Student: A glutamate beside an isoleucine on a helix, a charge next to a greasy patch, marks the site on this DnaD domain protein from Planococcaceae.

The target sequence is: MTDKEIMEYLSSFTPETLLIEKNKGFAIRDIDFELIEELREKKLTDEIIKIILYYVLQRACGLRFDAIRDMAEKCVQRKISTRQEAFYLTVEEDFRWRSKREKVNACRCY

The starting nanobody is: QVQLVESGGGLVQAGGSLRLSCAASGSISSNATRGWYRQAPGKQRELVAAILPTGNINYADSVKGRFTLSRDNAKNTVYLQMNSLKPEDTAVYYCNVINRRQYWGQGTQVTVSS

A model of the two together, with the target as the first chain:
Amino acid sequence: MTDKEIMEYLSSFTPETLLIEKNKGFAIRDIDFELIEELREKKLTDEIIKIILYYVLQRACGLRFDAIRDMAEKCVQRKISTRQEAFYLTVEEDFRWRSKREKVNACRCY
Amino acid sequence: QVQLVESGGGLVQAGGSLRLSCAASGSISSNATRGWYRQAPGKQRELVAAILPTGNINYADSVKGRFTLSRDNAKNTVYLQMNSLKPEDTAVYYCNVINRRQYWGQGTQVTVSS
């Protein structure tokens, strides 16, 4: 999918319903809702939160809270405020993960 | 704030049909997921059917072809048409709405006798 197609896809959801969609419509856990509120408390917009969730769900073997929090902290530190800026961060992180995986021969799911 | 009221449960013979209704009070975002879960005694609550913000409907494998989820936006209500009922469908059925929070109804008992 192109960047534009991903952004349009994500516009159909809240962060919460994106997780439900990725969980095949099954309800998510209370701690999943709490995580999303934690990200809102960091002043991240729902649009940025959705990009973080989408990126981690595409790369990880499940919903990895540590990866989500790491991405969120980077967004805060870099004062990321637009969907495009958040998307660029995911591209940087994908390159870094590929390099680390090749060096350490780490889990293919991550 | 959303309040959910289920109705339509009851006792029915195997092979019979029931229609469950879930009326919502308050405004429900077009981004919400609406659906039905069920919990039999001693079992975990499981998904039955959900309609997603995209309009896609997911069914549990055990109910595909027998149950139909639909909605009436004018009445702010979702329906679960349950056909060809089996004793293993016996459970408390819960209406559910998910957006920024998760909302549950009080539940309605469905009992399917042999």

Tutor: Those are target E21 and I20. Every structure and outcome here is computed, and none is measured at the bench.

Student: Should the nanobody substitutions N31Y and R101F go into affinity maturation?

Tutor: No, they are predicted to undermine binding. They put aromatic rings into CDR1 and CDR3, but neither this candidate nor the start has a reliable position on the target, so contacts cannot explain the loss. The start remains the working design.

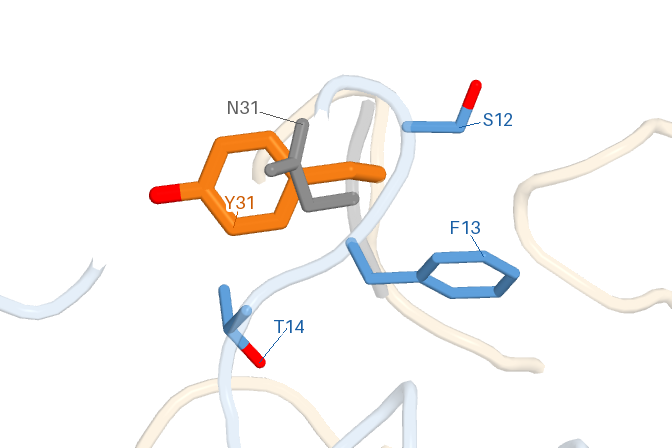
N31Y is shown near target S12, F13 and T14, with the old side chain gray, the new one orange and target residues blue. Each close-up shows one of several predicted models, with close polar atoms joined by dashes; the discussion ignores those that don't recur across predictions.

Student: Which way does binding move with N56R?

Tutor: Upward, by the prediction. The nanobody now settles into a defined pose, with its CDR2 arginine resting against target S12. The longer, positive side chain may suit a site rich in acidic residues, although it forms no salt bridge here. R56 joins the working design.

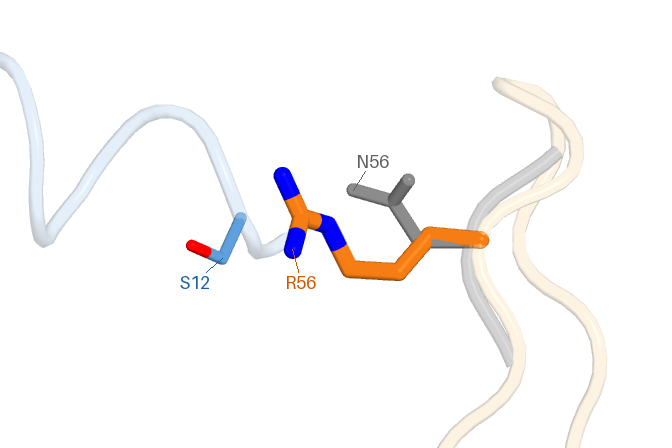
N56R is shown with target S12, the old binder laid onto the new pose.

Student: Would a candidate with L52Y, I98V and N99T outcompete the working design?

Tutor: Yes, by a wide predicted margin. In CDR2, L52 only grazes target S12 and T17, whereas Y52 lies against F13, T17, I20 and E21 and hydrogen-bonds to E21. Tyrosine offers both a broad ring and a polar tip, which plausibly suits this mixed patch. In CDR3, V98 keeps the contacts with target E16 and F33 and adds I20, while position 99 still just brushes E16.

Elsewhere, binder R56 gains a salt bridge to target E21, and binder T33 moves from target T17 to I20. Binder E46 and R100 lose their packing against target F26 and E37, respectively. All three substitutions carry forward and share the credit.

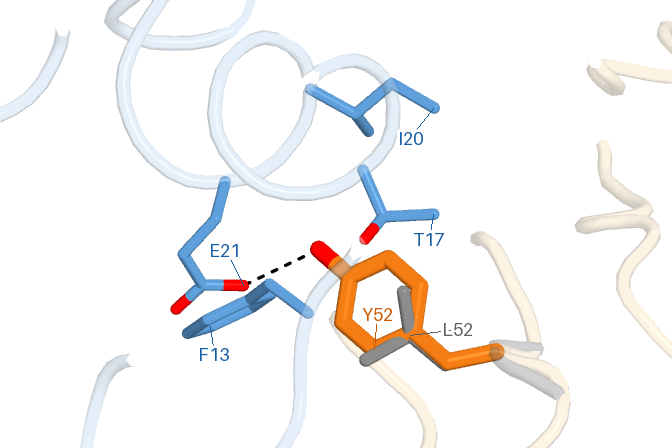
L52Y is shown with target F13, T17, I20 and E21, the old binder laid onto the new pose.

Student: If N58F, R100Y, R101V and Q102N are made, does binding suffer?

Tutor: Yes, predicted binding suffers greatly. In the working design, N58 hydrogen-bonds to target E21, R100 forms a salt bridge with target E37, and R101 skims target F33. Binder Q102 hydrogen-bonds to target D30 and the I28 backbone while leaning on F33. The candidate has no dependable pose, perhaps because so many polar links are disturbed together, and it is dropped.

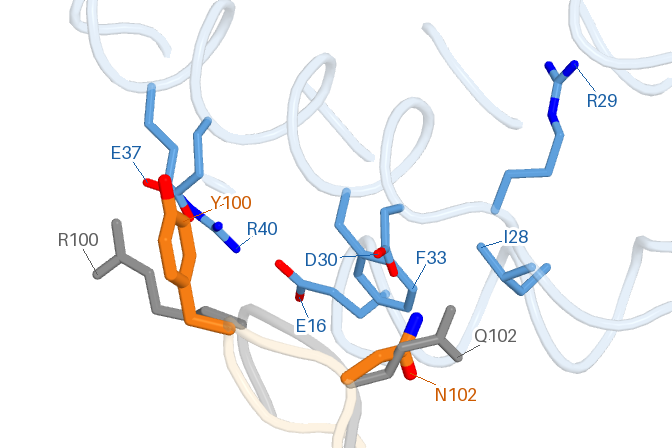
R100Y and Q102N are shown near target I28, D30, F33, E37 and R40, the variant laid onto the earlier pose.

Student: Do N31L, Y52L, V98I and T99D belong in the maturation round?

Tutor: No, they are expected to weaken binding severely. Binder N31 has no steady contact to lose, but the reversions remove the Y52 ring and enlarge V98. D99 also puts a negative charge where threonine brushes target E16, which could cause repulsion. No clear pose remains, and the causes cannot be separated.

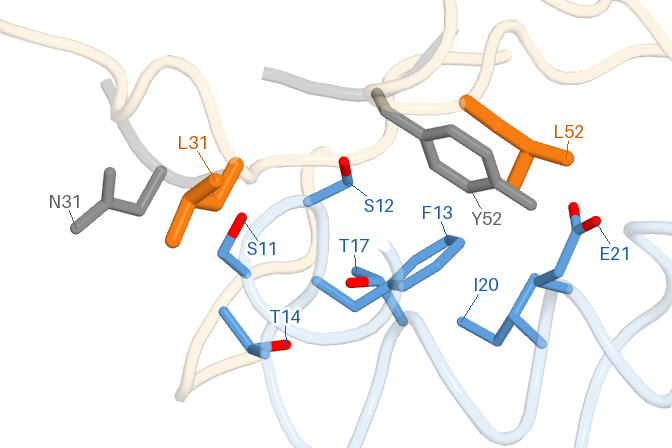
Y52L and N31L are shown near target S12, F13, T17, I20 and E21.

Student: What is the direction of change for Y52S with V98I?

Tutor: Steeply downward in the prediction. Little S52 makes only glancing contact with target E21, and I98 meets target T17, I20 and F33 but leaves E16. The pose shifts: binder N31 picks up target S12, F13 and T17, while framework Q44, R45 and L47 lose packing or backbone hydrogen bonds along the target's G25 to A27 loop. The new contacts apparently do not compensate.

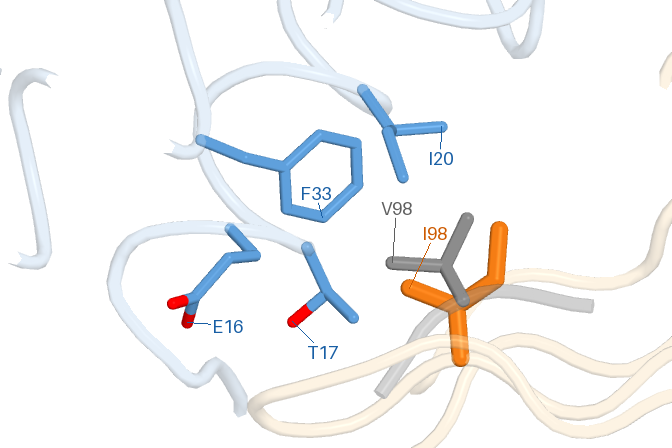
V98I is shown with target E16, T17, I20 and F33.

Student: Could Y52I, T54S and R100Q together beat the working design?

Tutor: No, that candidate is predicted to lose heavily, and it cannot be placed reliably. Isoleucine lacks the hydroxyl that tyrosine can offer target E21, and glutamine lacks the charge for a salt bridge to target E37. Binder T54 only grazes target S12, so I suspect the other two changes more.

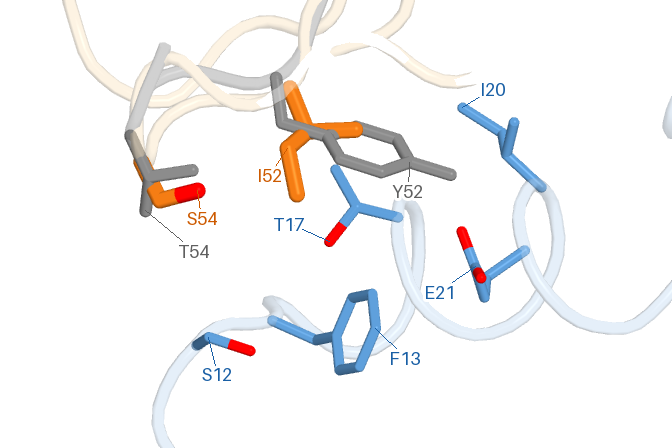
Y52I and T54S are shown near target S12, F13, T17, I20 and E21, the variant laid onto the earlier pose.

Student: Would N31I and A32N hurt binding?

Tutor: Yes, modelled binding declines. In CDR1, position 31 has no lasting contact either way. N32 reaches target T17, which alanine does not, but binder Y52 loses target I20. That may be a poor trade, and the working design stays as it is.

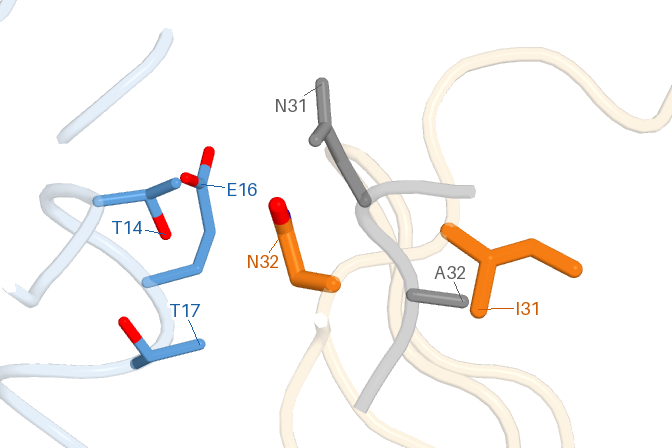
A32N and N31I are shown with target T14, E16 and T17.

Student: Should N31I and A32N advance when combined with T33A and R101V?

Tutor: Yes, this set is predicted to boost binding. N32 now hydrogen-bonds to target T14 and sits against T14 and E16, while I31 still has no steady partner. Binder position 33 goes from packing against target I20 to lightly touching T17 and I20. V101 gives up a faint contact with target F33, and binder R100 regains packing against target E37.

Since the CDR1 pair alone loses, T33A, R101V or both make the difference. Perhaps the smaller alanine lets its neighbour settle differently. All four enter the working design.

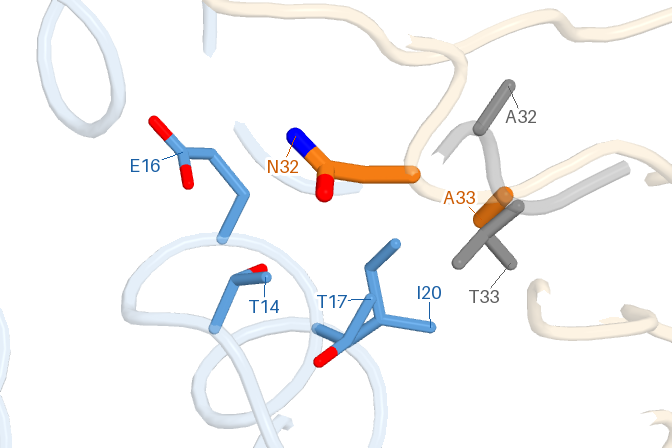
A32N and T33A are shown with target T14, E16, T17 and I20.

Student: Which way does Y52T alone take binding?

Tutor: Far downward, as computed. Threonine still hydrogen-bonds to target E21 and contacts I20, but it lacks the ring's contacts with F13 and T17. The pose shifts, bringing binder I31 onto target S12 and F13 and pulling binder N32 off target T14 and E16. This single change suggests that a hydroxyl is not enough without tyrosine's reach and surface.

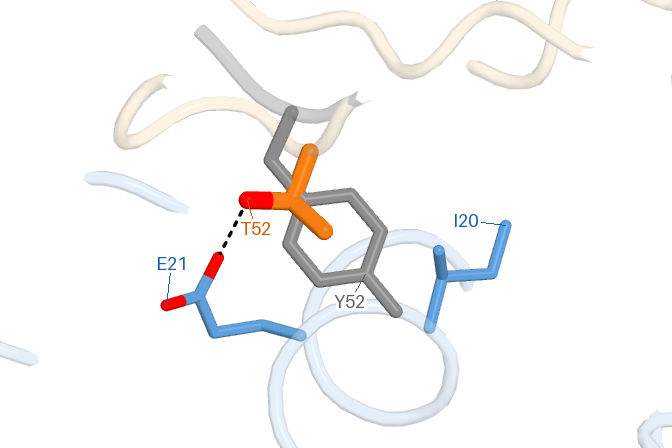
Y52T is shown with target I20 and E21, the old binder laid onto the new pose.

Student: Would Q102S outcompete the working design?

Tutor: No, it is expected to fall far behind, with no trustworthy pose. Q102 links the target's I28 backbone, D30 and F33. Serine is polar too, but is probably too short to span those partners as glutamine's chain and amide do.

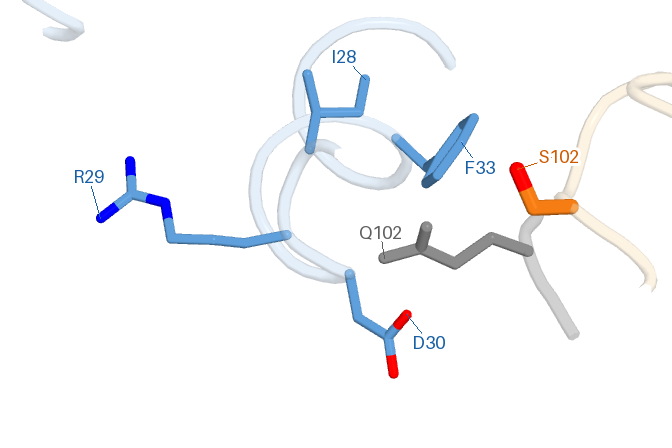
Q102S is shown near target I28, R29, D30 and F33.

Student: Does binding suffer with N58I and V98I?

Tutor: Yes, in the prediction it does. I58 cannot make asparagine's hydrogen bond to target E21 and merely skims I20 and E21. I98 keeps target I20 and F33 but loses E16, as does binder N32, although binder Y52 gains packing against E21. Either substitution could be responsible, and neither is kept.

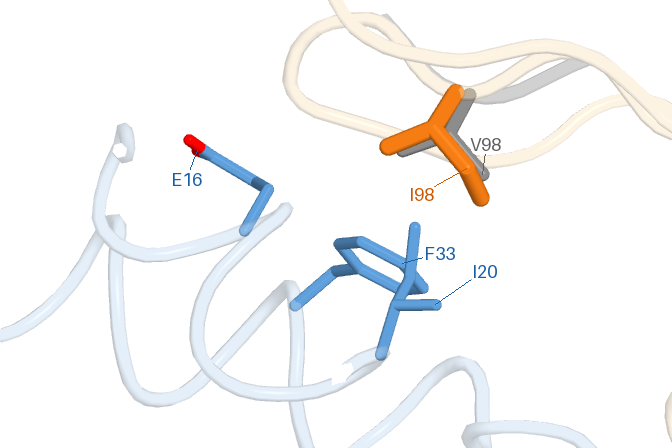
V98I is shown among target E16, T17, I20 and F33.

Student: Are R56I and R100T worth taking into maturation?

Tutor: No, they reduce predicted binding. I56 loses the salt bridge to target E21 and finds no other steady contact. T100 still touches target E37 but cannot pair with its charge. Removing R100 also takes a positive charge away from target R40, yet any relief seems outweighed by the lost bridges.

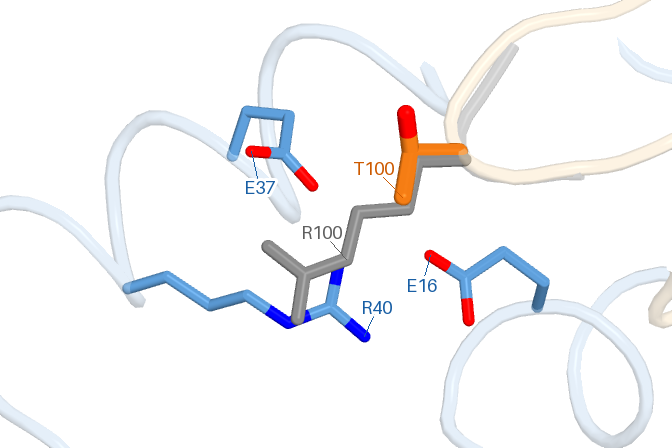
R100T is shown with target E16, E37 and R40.

Student: In which direction do N32Y, Y52L and T54S move binding?

Tutor: Sharply downward, the prediction says, and the nanobody sits differently. Y32 leaves target T14 and covers E16, T17, I20 and F33, while L52 meets target E21 and K24. Position 54, previously without a steady partner, now touches target F13 and hydrogen-bonds to E21. Plentiful new contacts need not make a better interface.

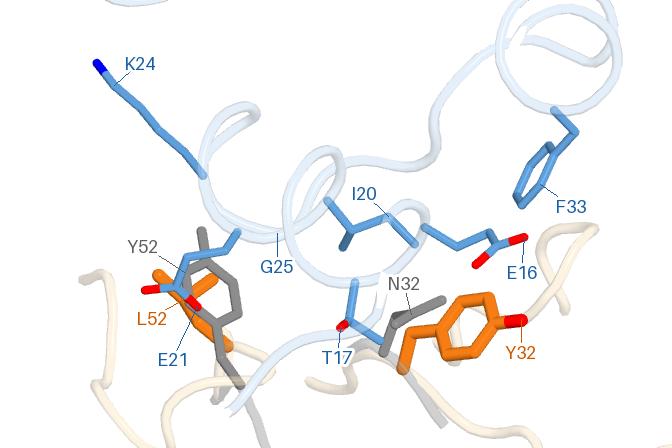
N32Y and Y52L are shown with target E16, T17, I20, E21, K24 and F33, the old binder laid onto the new pose.

Student: Would N32Y with R56N win against the working design?

Tutor: No, it is predicted to lose by a lot. Y32 still lies against target T14 and E16 but lacks the hydrogen bond to T14, and N56 gives up the salt bridge to target E21. Binder Y52, N58 and V98 also lose links to target I20, E21 and E16, respectively, suggesting that the disturbance spreads.

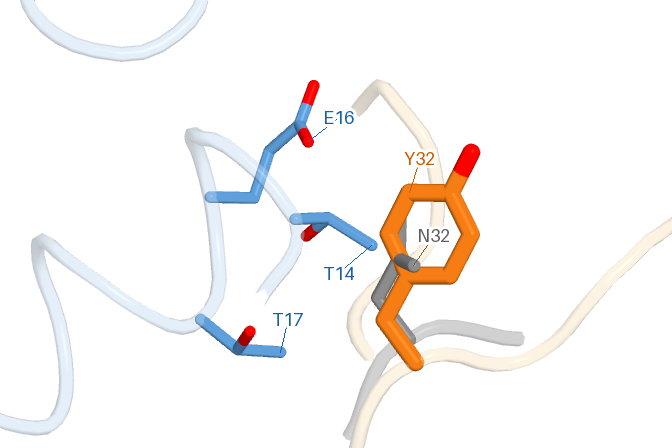
N32Y is shown with target T14, E16 and T17.

Student: If R100I is made alone, is binding harmed?

Tutor: Yes, computed binding drops steeply. Arginine lies along target E37 and R40 and pairs with E37, whereas isoleucine only brushes those two, E16 and F33. The pose shifts, and binder N32 loses target E16. A short, branched hydrocarbon seems ill suited to this charged patch. Lost charge may not be the whole reason, since the candidate carrying T100 loses less.

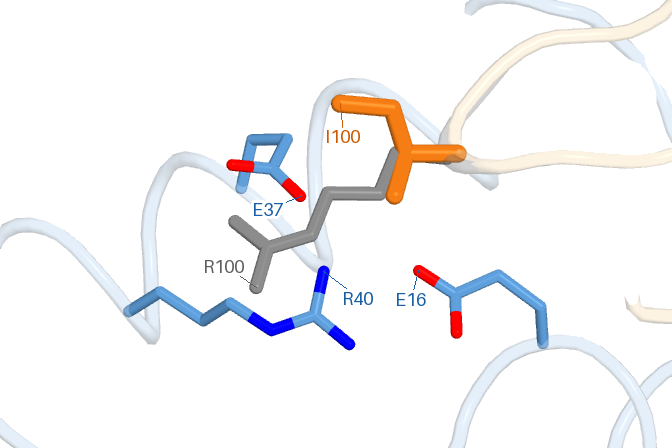
R100I is shown with target E16, E37 and R40.

Student: Should R34M and P53S go into the maturation round?

Tutor: Yes, they are predicted to improve binding, and both are kept. Neither position has a steady target contact before or after, so direct contacts do not explain it. However, binder Y52 gains packing against target E21 and a hydrogen bond to its backbone, and binder R56 gains target F13. Replacing the proline might let CDR2 adjust, but M34 could contribute too.

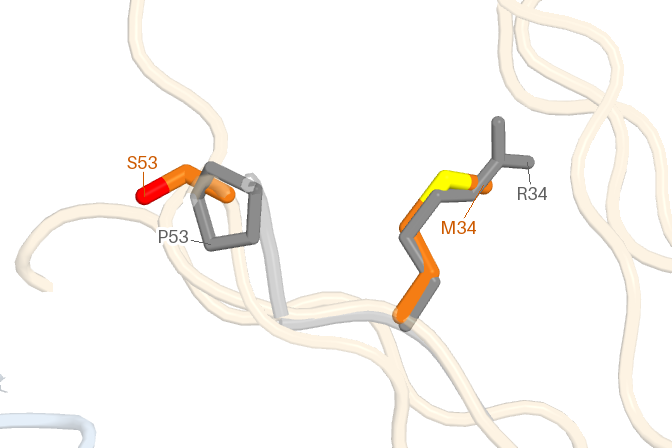
P53S and R34M are shown, with no target residue close enough to be drawn.

Student: Which design comes out best overall?

Tutor: That one, with predicted binding far better than the start and a confidently modelled interface. It carries N31I, A32N, T33A, R34M, L52Y, P53S, N56R, I98V, N99T and R101V.

Its sequence is: QVQLVESGGGLVQAGGSLRLSCAASGSISSINAMGWYRQAPGKQRELVAAIYSTGRINYADSVKGRFTLSRDNAKNTVYLQMNSLKPEDTAVYYCNVVTRVQYWGQGTQVTVSS

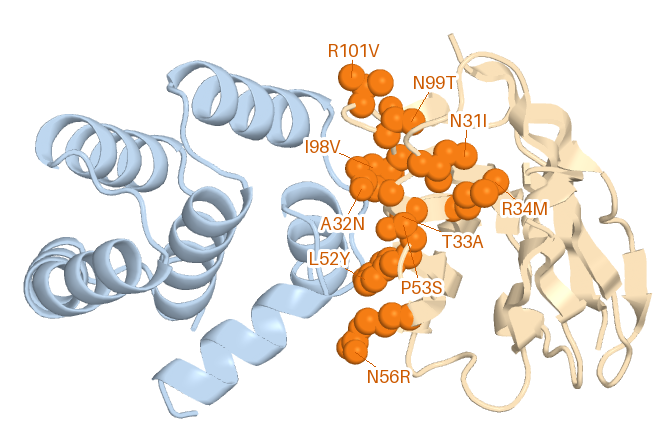
The whole final complex is shown with the target pale blue, the binder pale orange and side chains that differ from the start as orange spheres.

Student: So what does this target want from a binder?

Tutor: The predictions favor surrounding target E21 with a tyrosine at binder position 52, a positive arginine at 56 and a hydrogen-bonding asparagine at 58, with the tyrosine also covering target F13, T17 and I20. In CDR3 they favor a compact valine at 98 against target E16, I20 and F33, arginine at 100 for target E37, and glutamine at 102 for target I28 and D30. Asparagine at 32 adds a bond to target T14, though only with its accompanying substitutions. Framework Y37, Q44, L47 and W104 hold the target's G25 to A27 loop.

The clearest predicted warnings, from single substitutions, are against shortening Y52 or Q102 and replacing R100 with isoleucine. Tyrosine at 32, isoleucine at 98 and loss of R56 or N58 also look unfavorable, though those losses come from combined changes.